The target is a bacterial HxsD-like protein.

Target sequence: MIVKFSKIIYYKKSIIEAIRKYRHLADFSLKTTPDYITVSIKNIDKDLNDILKDEFCNYVLYLMKK

Starting nanobody, numbered sequentially along the chain: QVQLVESVGGLVQPGDSLRLSCAASGPTPGIVIMAWFRQVPGKEREFVSHIGLALDTDYADSVEGRFTISRDSAKRTVYLQMNTLAPEDTAAYYCAASRSRKGTLRYLSDYDSWGQGTLVTVSS

All structures and effects described here come from comparing computed models, and none has been measured.

What does G30Y/A54M/R99Y do to the starting nanobody?

Result: Predicted affinity is lower. The binder's Ala54, in CDR2, originally rests against the target's Lys21, Tyr22 and Tyr59, while its Gly30 and Arg99 only graze the surface. The candidate cannot be placed reliably. Crowding is plausible, but no single mutation can be blamed.

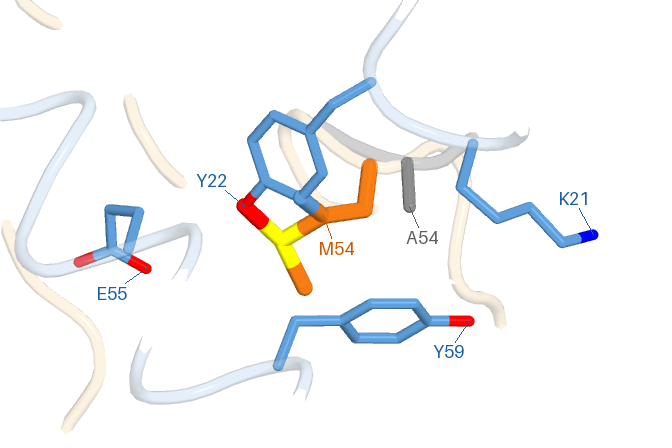
A54M beside target Lys21, Tyr22, Glu55 and Tyr59, with the old side chain gray, the new one orange and target residues blue. In every panel, a dashed line is a polar contact in that particular model; the description keeps to bonds found in a majority of the models.

How does G30L/L53V/D56Y fare?

Result: The calculation disfavors it. The binder's Leu53 normally nestles among target Tyr22, Leu25 and Leu48, and its Asp56 brushes target Tyr59. Shorter valine may underfill that hydrophobic patch, though with several mutations and an uncertain placement, this is a guess.

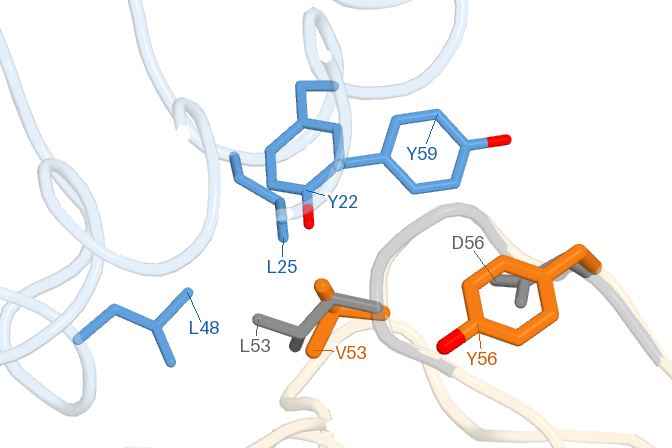
L53V and D56Y, laid onto the earlier pose, with target Tyr22, Leu25, Leu48 and Tyr59.

What happens with R101K in CDR3?

Result: The candidate ranks lower. The binder's Arg101 lies against target Tyr59 and Tyr62 and has a backbone hydrogen bond with target Glu55. Lysine keeps the charge yet gives no dependable binding geometry, suggesting that charge alone is insufficient here.

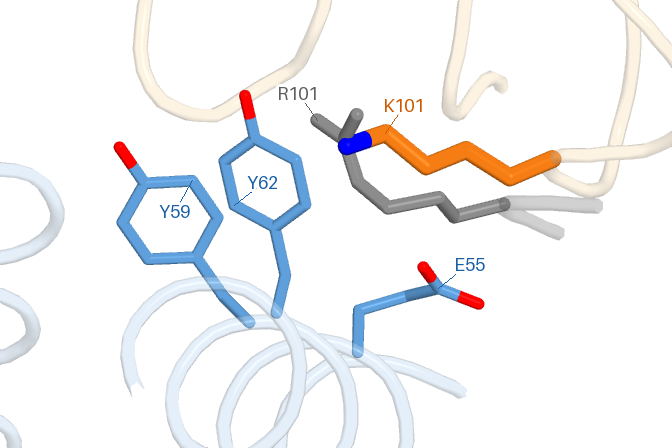
R101K with target Glu55, Tyr59 and Tyr62.

What about P29R in CDR1?

Result: It is predicted to be deleterious, and the complex becomes uncertain. The binder's Pro29 has no lasting contact with the target, so lost contacts cannot explain this. Its rigid ring may help shape the loop.

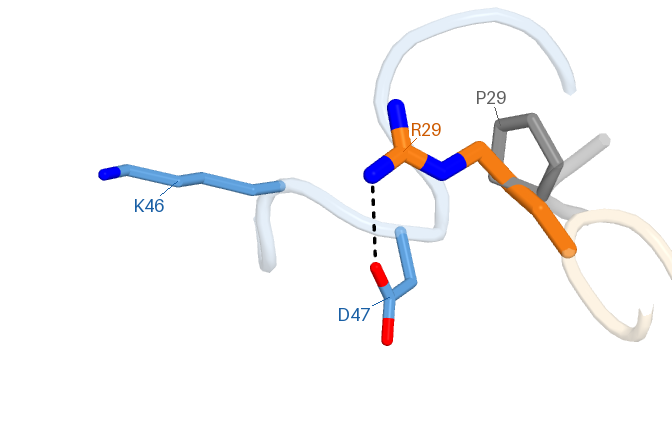
P29R with target Lys46 and Asp47.

How does I31D/V32Y/L53F compare with the running best?

Result: Predicted affinity is lower, with no trustworthy placement. In the starting binder, Ile31 skims target Ile51, Val32 sits against target Glu55, and Leu53 occupies the hydrophobic patch. The new rings may be too bulky, or the aspartate may be repelled by nearby acidic target residues.

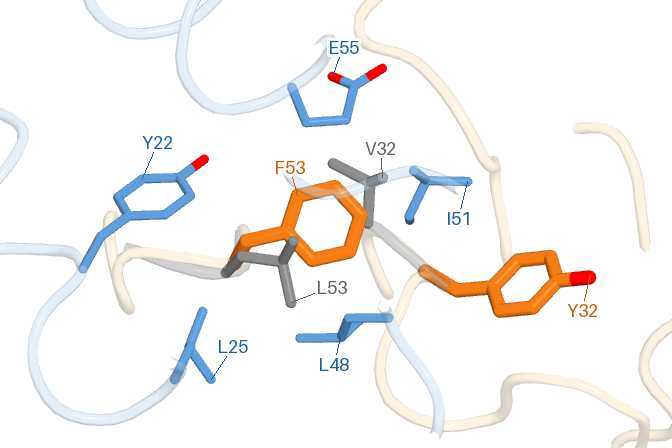
L53F and V32Y, laid onto the earlier pose, with target Tyr22, Leu25, Leu48, Ile51 and Glu55.

What is the effect of R101N?

Result: It is predicted to be neutral, so the running best stays. The binder's Asn101 gives up arginine's tyrosine contacts and hydrogen bond, only brushing target Glu55. Meanwhile, binder Leu53 reaches Glu55 and binder Arg76 meets target Asp47, which may compensate. Arginine is evidently replaceable in this design.

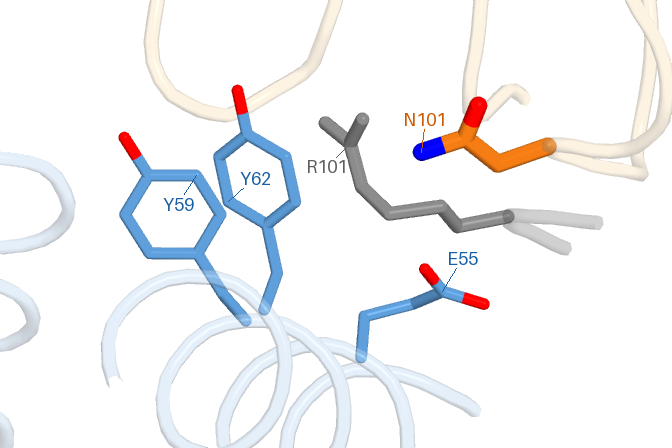
R101N with target Glu55, Tyr59 and Tyr62.

Where does G30R/I31W/L55F rank?

Result: It is about level with the running best and is not kept. In the binder, Arg30 stays as peripheral as glycine, and Trp31 loses isoleucine's faint touch on target Ile51. Phe55 leans more fully on target His24 than leucine does, but Leu53 slips off target Leu48. The gain and losses may cancel.

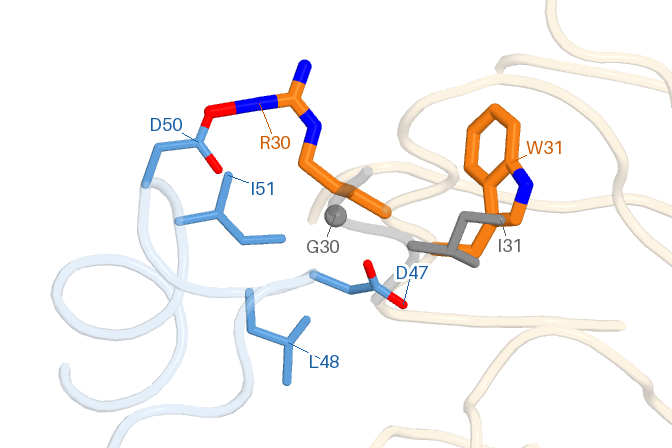
G30R and I31W with target Asp47, Leu48, Asp50 and Ile51.

What does the calculation make of G30P/A54L/R99E?

Result: The combination is disfavored and has no reliable placement. It stiffens the binder's CDR1, enlarges its residue 54 beside target Tyr22 and Tyr59, and puts a negative charge near target Glu55. Any of these could be responsible.

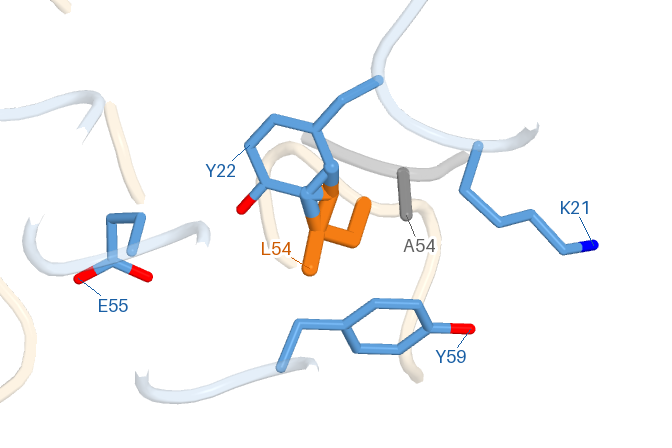
A54L with target Lys21, Tyr22, Glu55 and Tyr59.

And G30I by itself?

Result: Predicted affinity is lower. The binder's Gly30 lightly touches target Asp47, Leu48 and Ile51, and with isoleucine the arrangement becomes uncertain. Since the Arg30 candidate holds its rank, size alone seems an unlikely cause. A branch close to the backbone may suit this loop poorly.

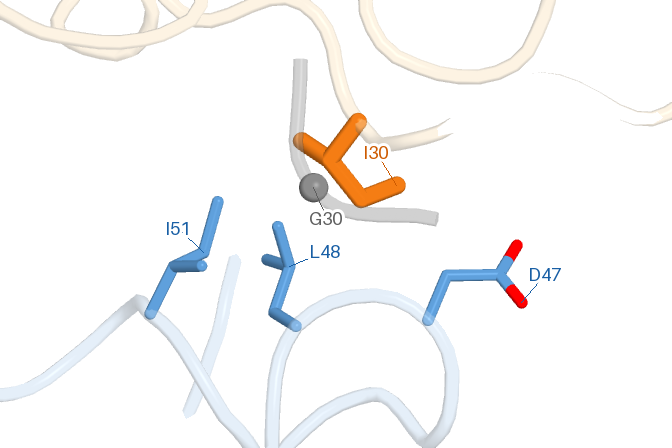
G30I with target Asp47, Leu48 and Ile51.

What follows from L53R?

Result: This candidate ranks lower and finds no convincing fit. The mutation brings a charge to where the binder's leucine meets target Tyr22, Leu25 and Leu48. Burying a charge is costly, and together with the valine and phenylalanine candidates, this suggests that the patch suits leucine's shape and nonpolar character.

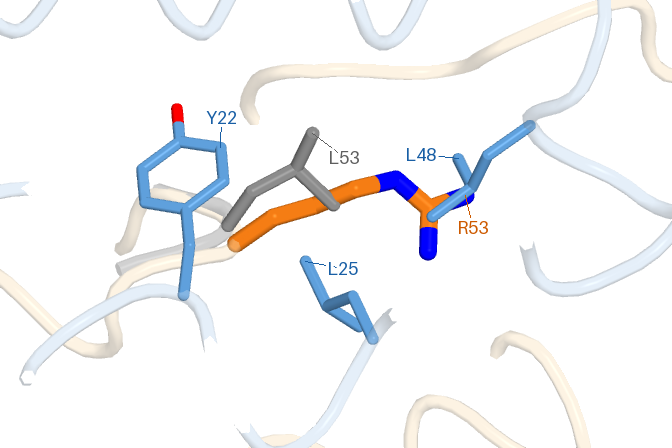
L53R, laid onto the earlier pose, with target Tyr22, Leu25 and Leu48.

How does P29K turn out?

Result: The calculation disfavors it, again leaving the complex uncertain. Lysine, like arginine, replaces a binder proline that has no steady target partner. The contacts offer no explanation, and either altered loop shape or added positive charge could matter.

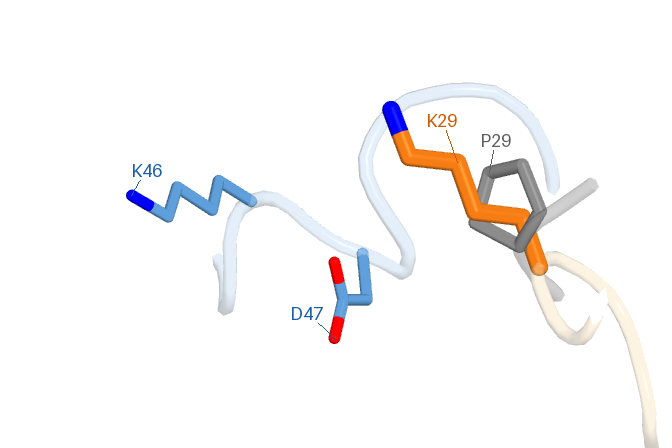
P29K with target Lys46 and Asp47.

What comes of V32N/A54I/S100H?

Result: Predicted affinity is much higher, and this becomes the running best. The binder's Asn32 hydrogen-bonds to target Glu55, which valine could only lean on. Its His100 both lies against and hydrogen-bonds to that glutamate, which serine hardly reached. Ile54 keeps alanine's neighbors.

Target Asp50 also gains a salt bridge with binder Arg99 and a backbone hydrogen bond with binder Gly30, although binder Arg101 leaves target Tyr62. Giving these carboxylates polar partners probably drives the gain, but this candidate cannot separate the mutations.

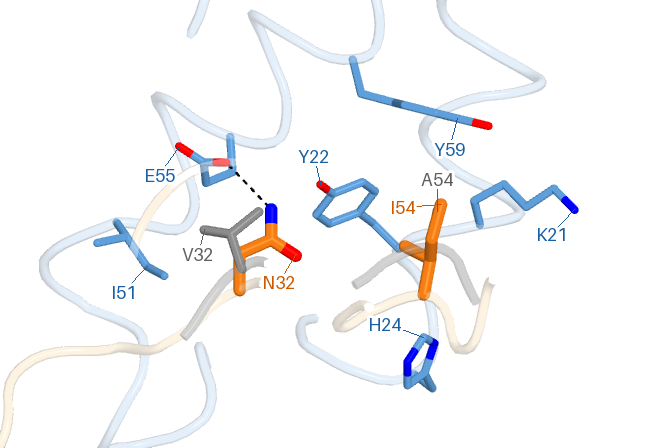
A54I and V32N with target Lys21, Tyr22, His24, Ile51, Glu55 and Tyr59.

What does R99P do to this new running best?

Result: It is predicted to be strongly deleterious, and no credible placement remains. Proline cannot form the salt bridge that binder Arg99 makes with target Asp50, and it may also distort CDR3 immediately before His100.

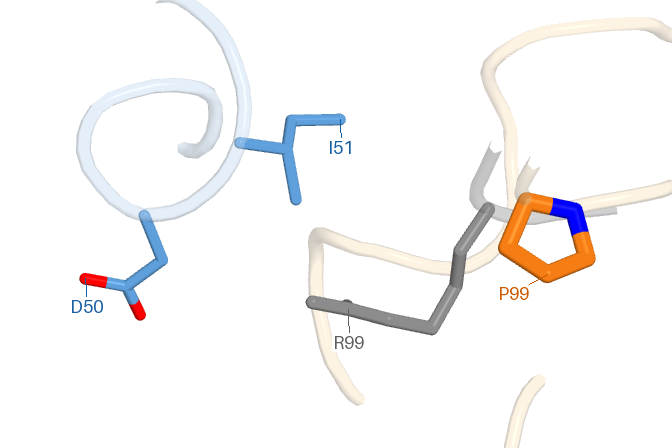
R99P with target Asp50 and Ile51.

What about I54A, which restores the starting residue?

Result: The calculation favors it, making it the running best. The binder's Ala54 keeps target Tyr22 and Tyr59 but lets go of Lys21. Binder Leu55 now settles against target His24, while binder Arg101 regains target Tyr62 and adds a backbone hydrogen bond with target Asn58.

The smaller side chain seems to let its neighbors seat better. The earlier gain therefore belongs to V32N/S100H as a pair, and both are carried forward.

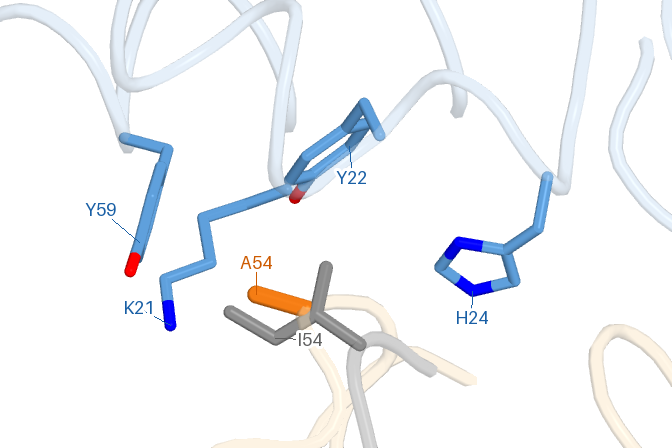
I54A with target Lys21, Tyr22, His24 and Tyr59.

How does G30E/N32F/H100Q perform?

Result: It ranks far lower, with an unresolved binding geometry. In the binder, Phe32 lacks the polar side chain that asparagine offers target Glu55, and Gln100 lacks histidine's ring. Glu30 brings a negative charge to where glycine's backbone bonds with target Asp50. Their separate costs are unknown.

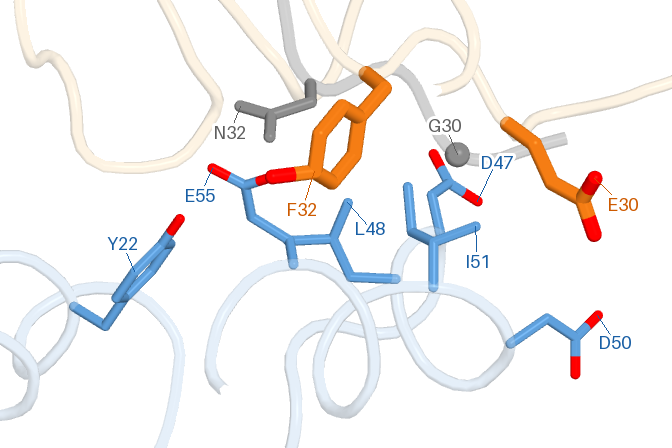
N32F and G30E with target Tyr22, Asp47, Leu48, Asp50, Ile51 and Glu55.

What happens under N32V/H100S/R101S?

Result: Predicted affinity is much lower. The binder's Val32 and Ser100 lose the hydrogen bonds to target Glu55, and the links from binder Gly30 and Arg99 to target Asp50 disappear too. Ser101 does hydrogen-bond to Glu55, and binder Leu53 moves against it, but arginine's contacts with target Asn58, Tyr59 and Tyr62 are gone. This fits a central role for Asn32 and His100, though R101S may share the blame.

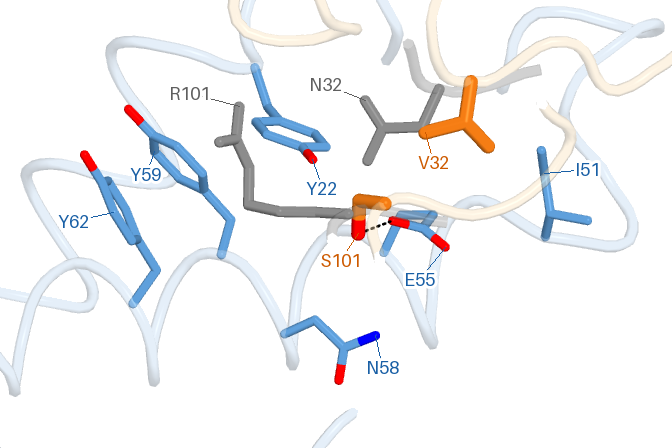
R101S and N32V with target Tyr22, Ile51, Glu55, Asn58, Tyr59 and Tyr62.

What is the outcome of A54W?

Result: It is strongly disfavored by the calculation and cannot be positioned with confidence. Tryptophan probably overfills the space that the binder's alanine occupies beside target Tyr22 and Tyr59. That agrees with alanine outranking isoleucine, and with the lower ranks of the methionine and leucine candidates.

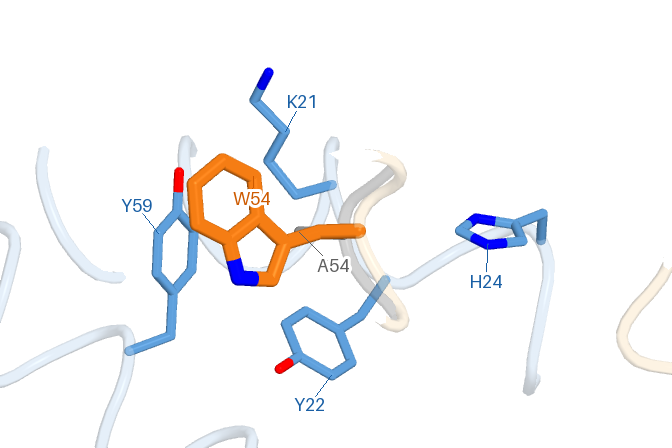
A54W with target Lys21, Tyr22, His24 and Tyr59.

Which design ranks highest overall?

It is the starting nanobody with V32N/S100H. Its predicted affinity is much higher than at the start, and its modelled interface is moderately confident.

Final sequence: QVQLVESVGGLVQPGDSLRLSCAASGPTPGINIMAWFRQVPGKEREFVSHIGLALDTDYADSVEGRFTISRDSAKRTVYLQMNTLAPEDTAAYYCAASRHRKGTLRYLSDYDSWGQGTLVTVSS

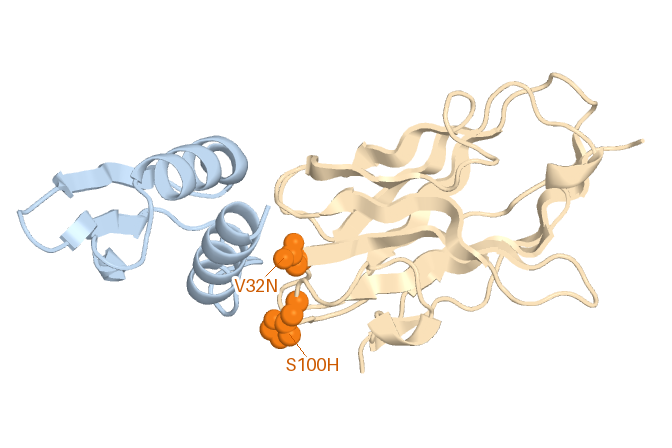
The whole final complex, with the target pale blue, the binder pale orange and the side chains that differ from the start as orange spheres.

What does this target want from a binder?

The predictions favor polar partners for the target's acidic residues. Binder Asn32 and His100 together hydrogen-bond to target Glu55, while binder Arg99 and the backbone of Gly30 engage target Asp50.

Around these, the models favor leucine at binder position 53, against target Leu25 and Leu48, and a small alanine at 54, beside target Tyr22 and Tyr59. Binder Leu55 covers target His24, and framework Ala74 meets target Asp45 and Leu48. Binder Arg101 spans target Glu55, Asn58, Tyr59 and Tyr62, although asparagine there is neutral in the starting design.

The calculations argue against bulk at binder position 54, arginine at 53, proline at 99, isoleucine at 30, lysine at 101, and replacing Pro29 with a basic residue. They also disfavor both combinations that remove Asn32 and His100.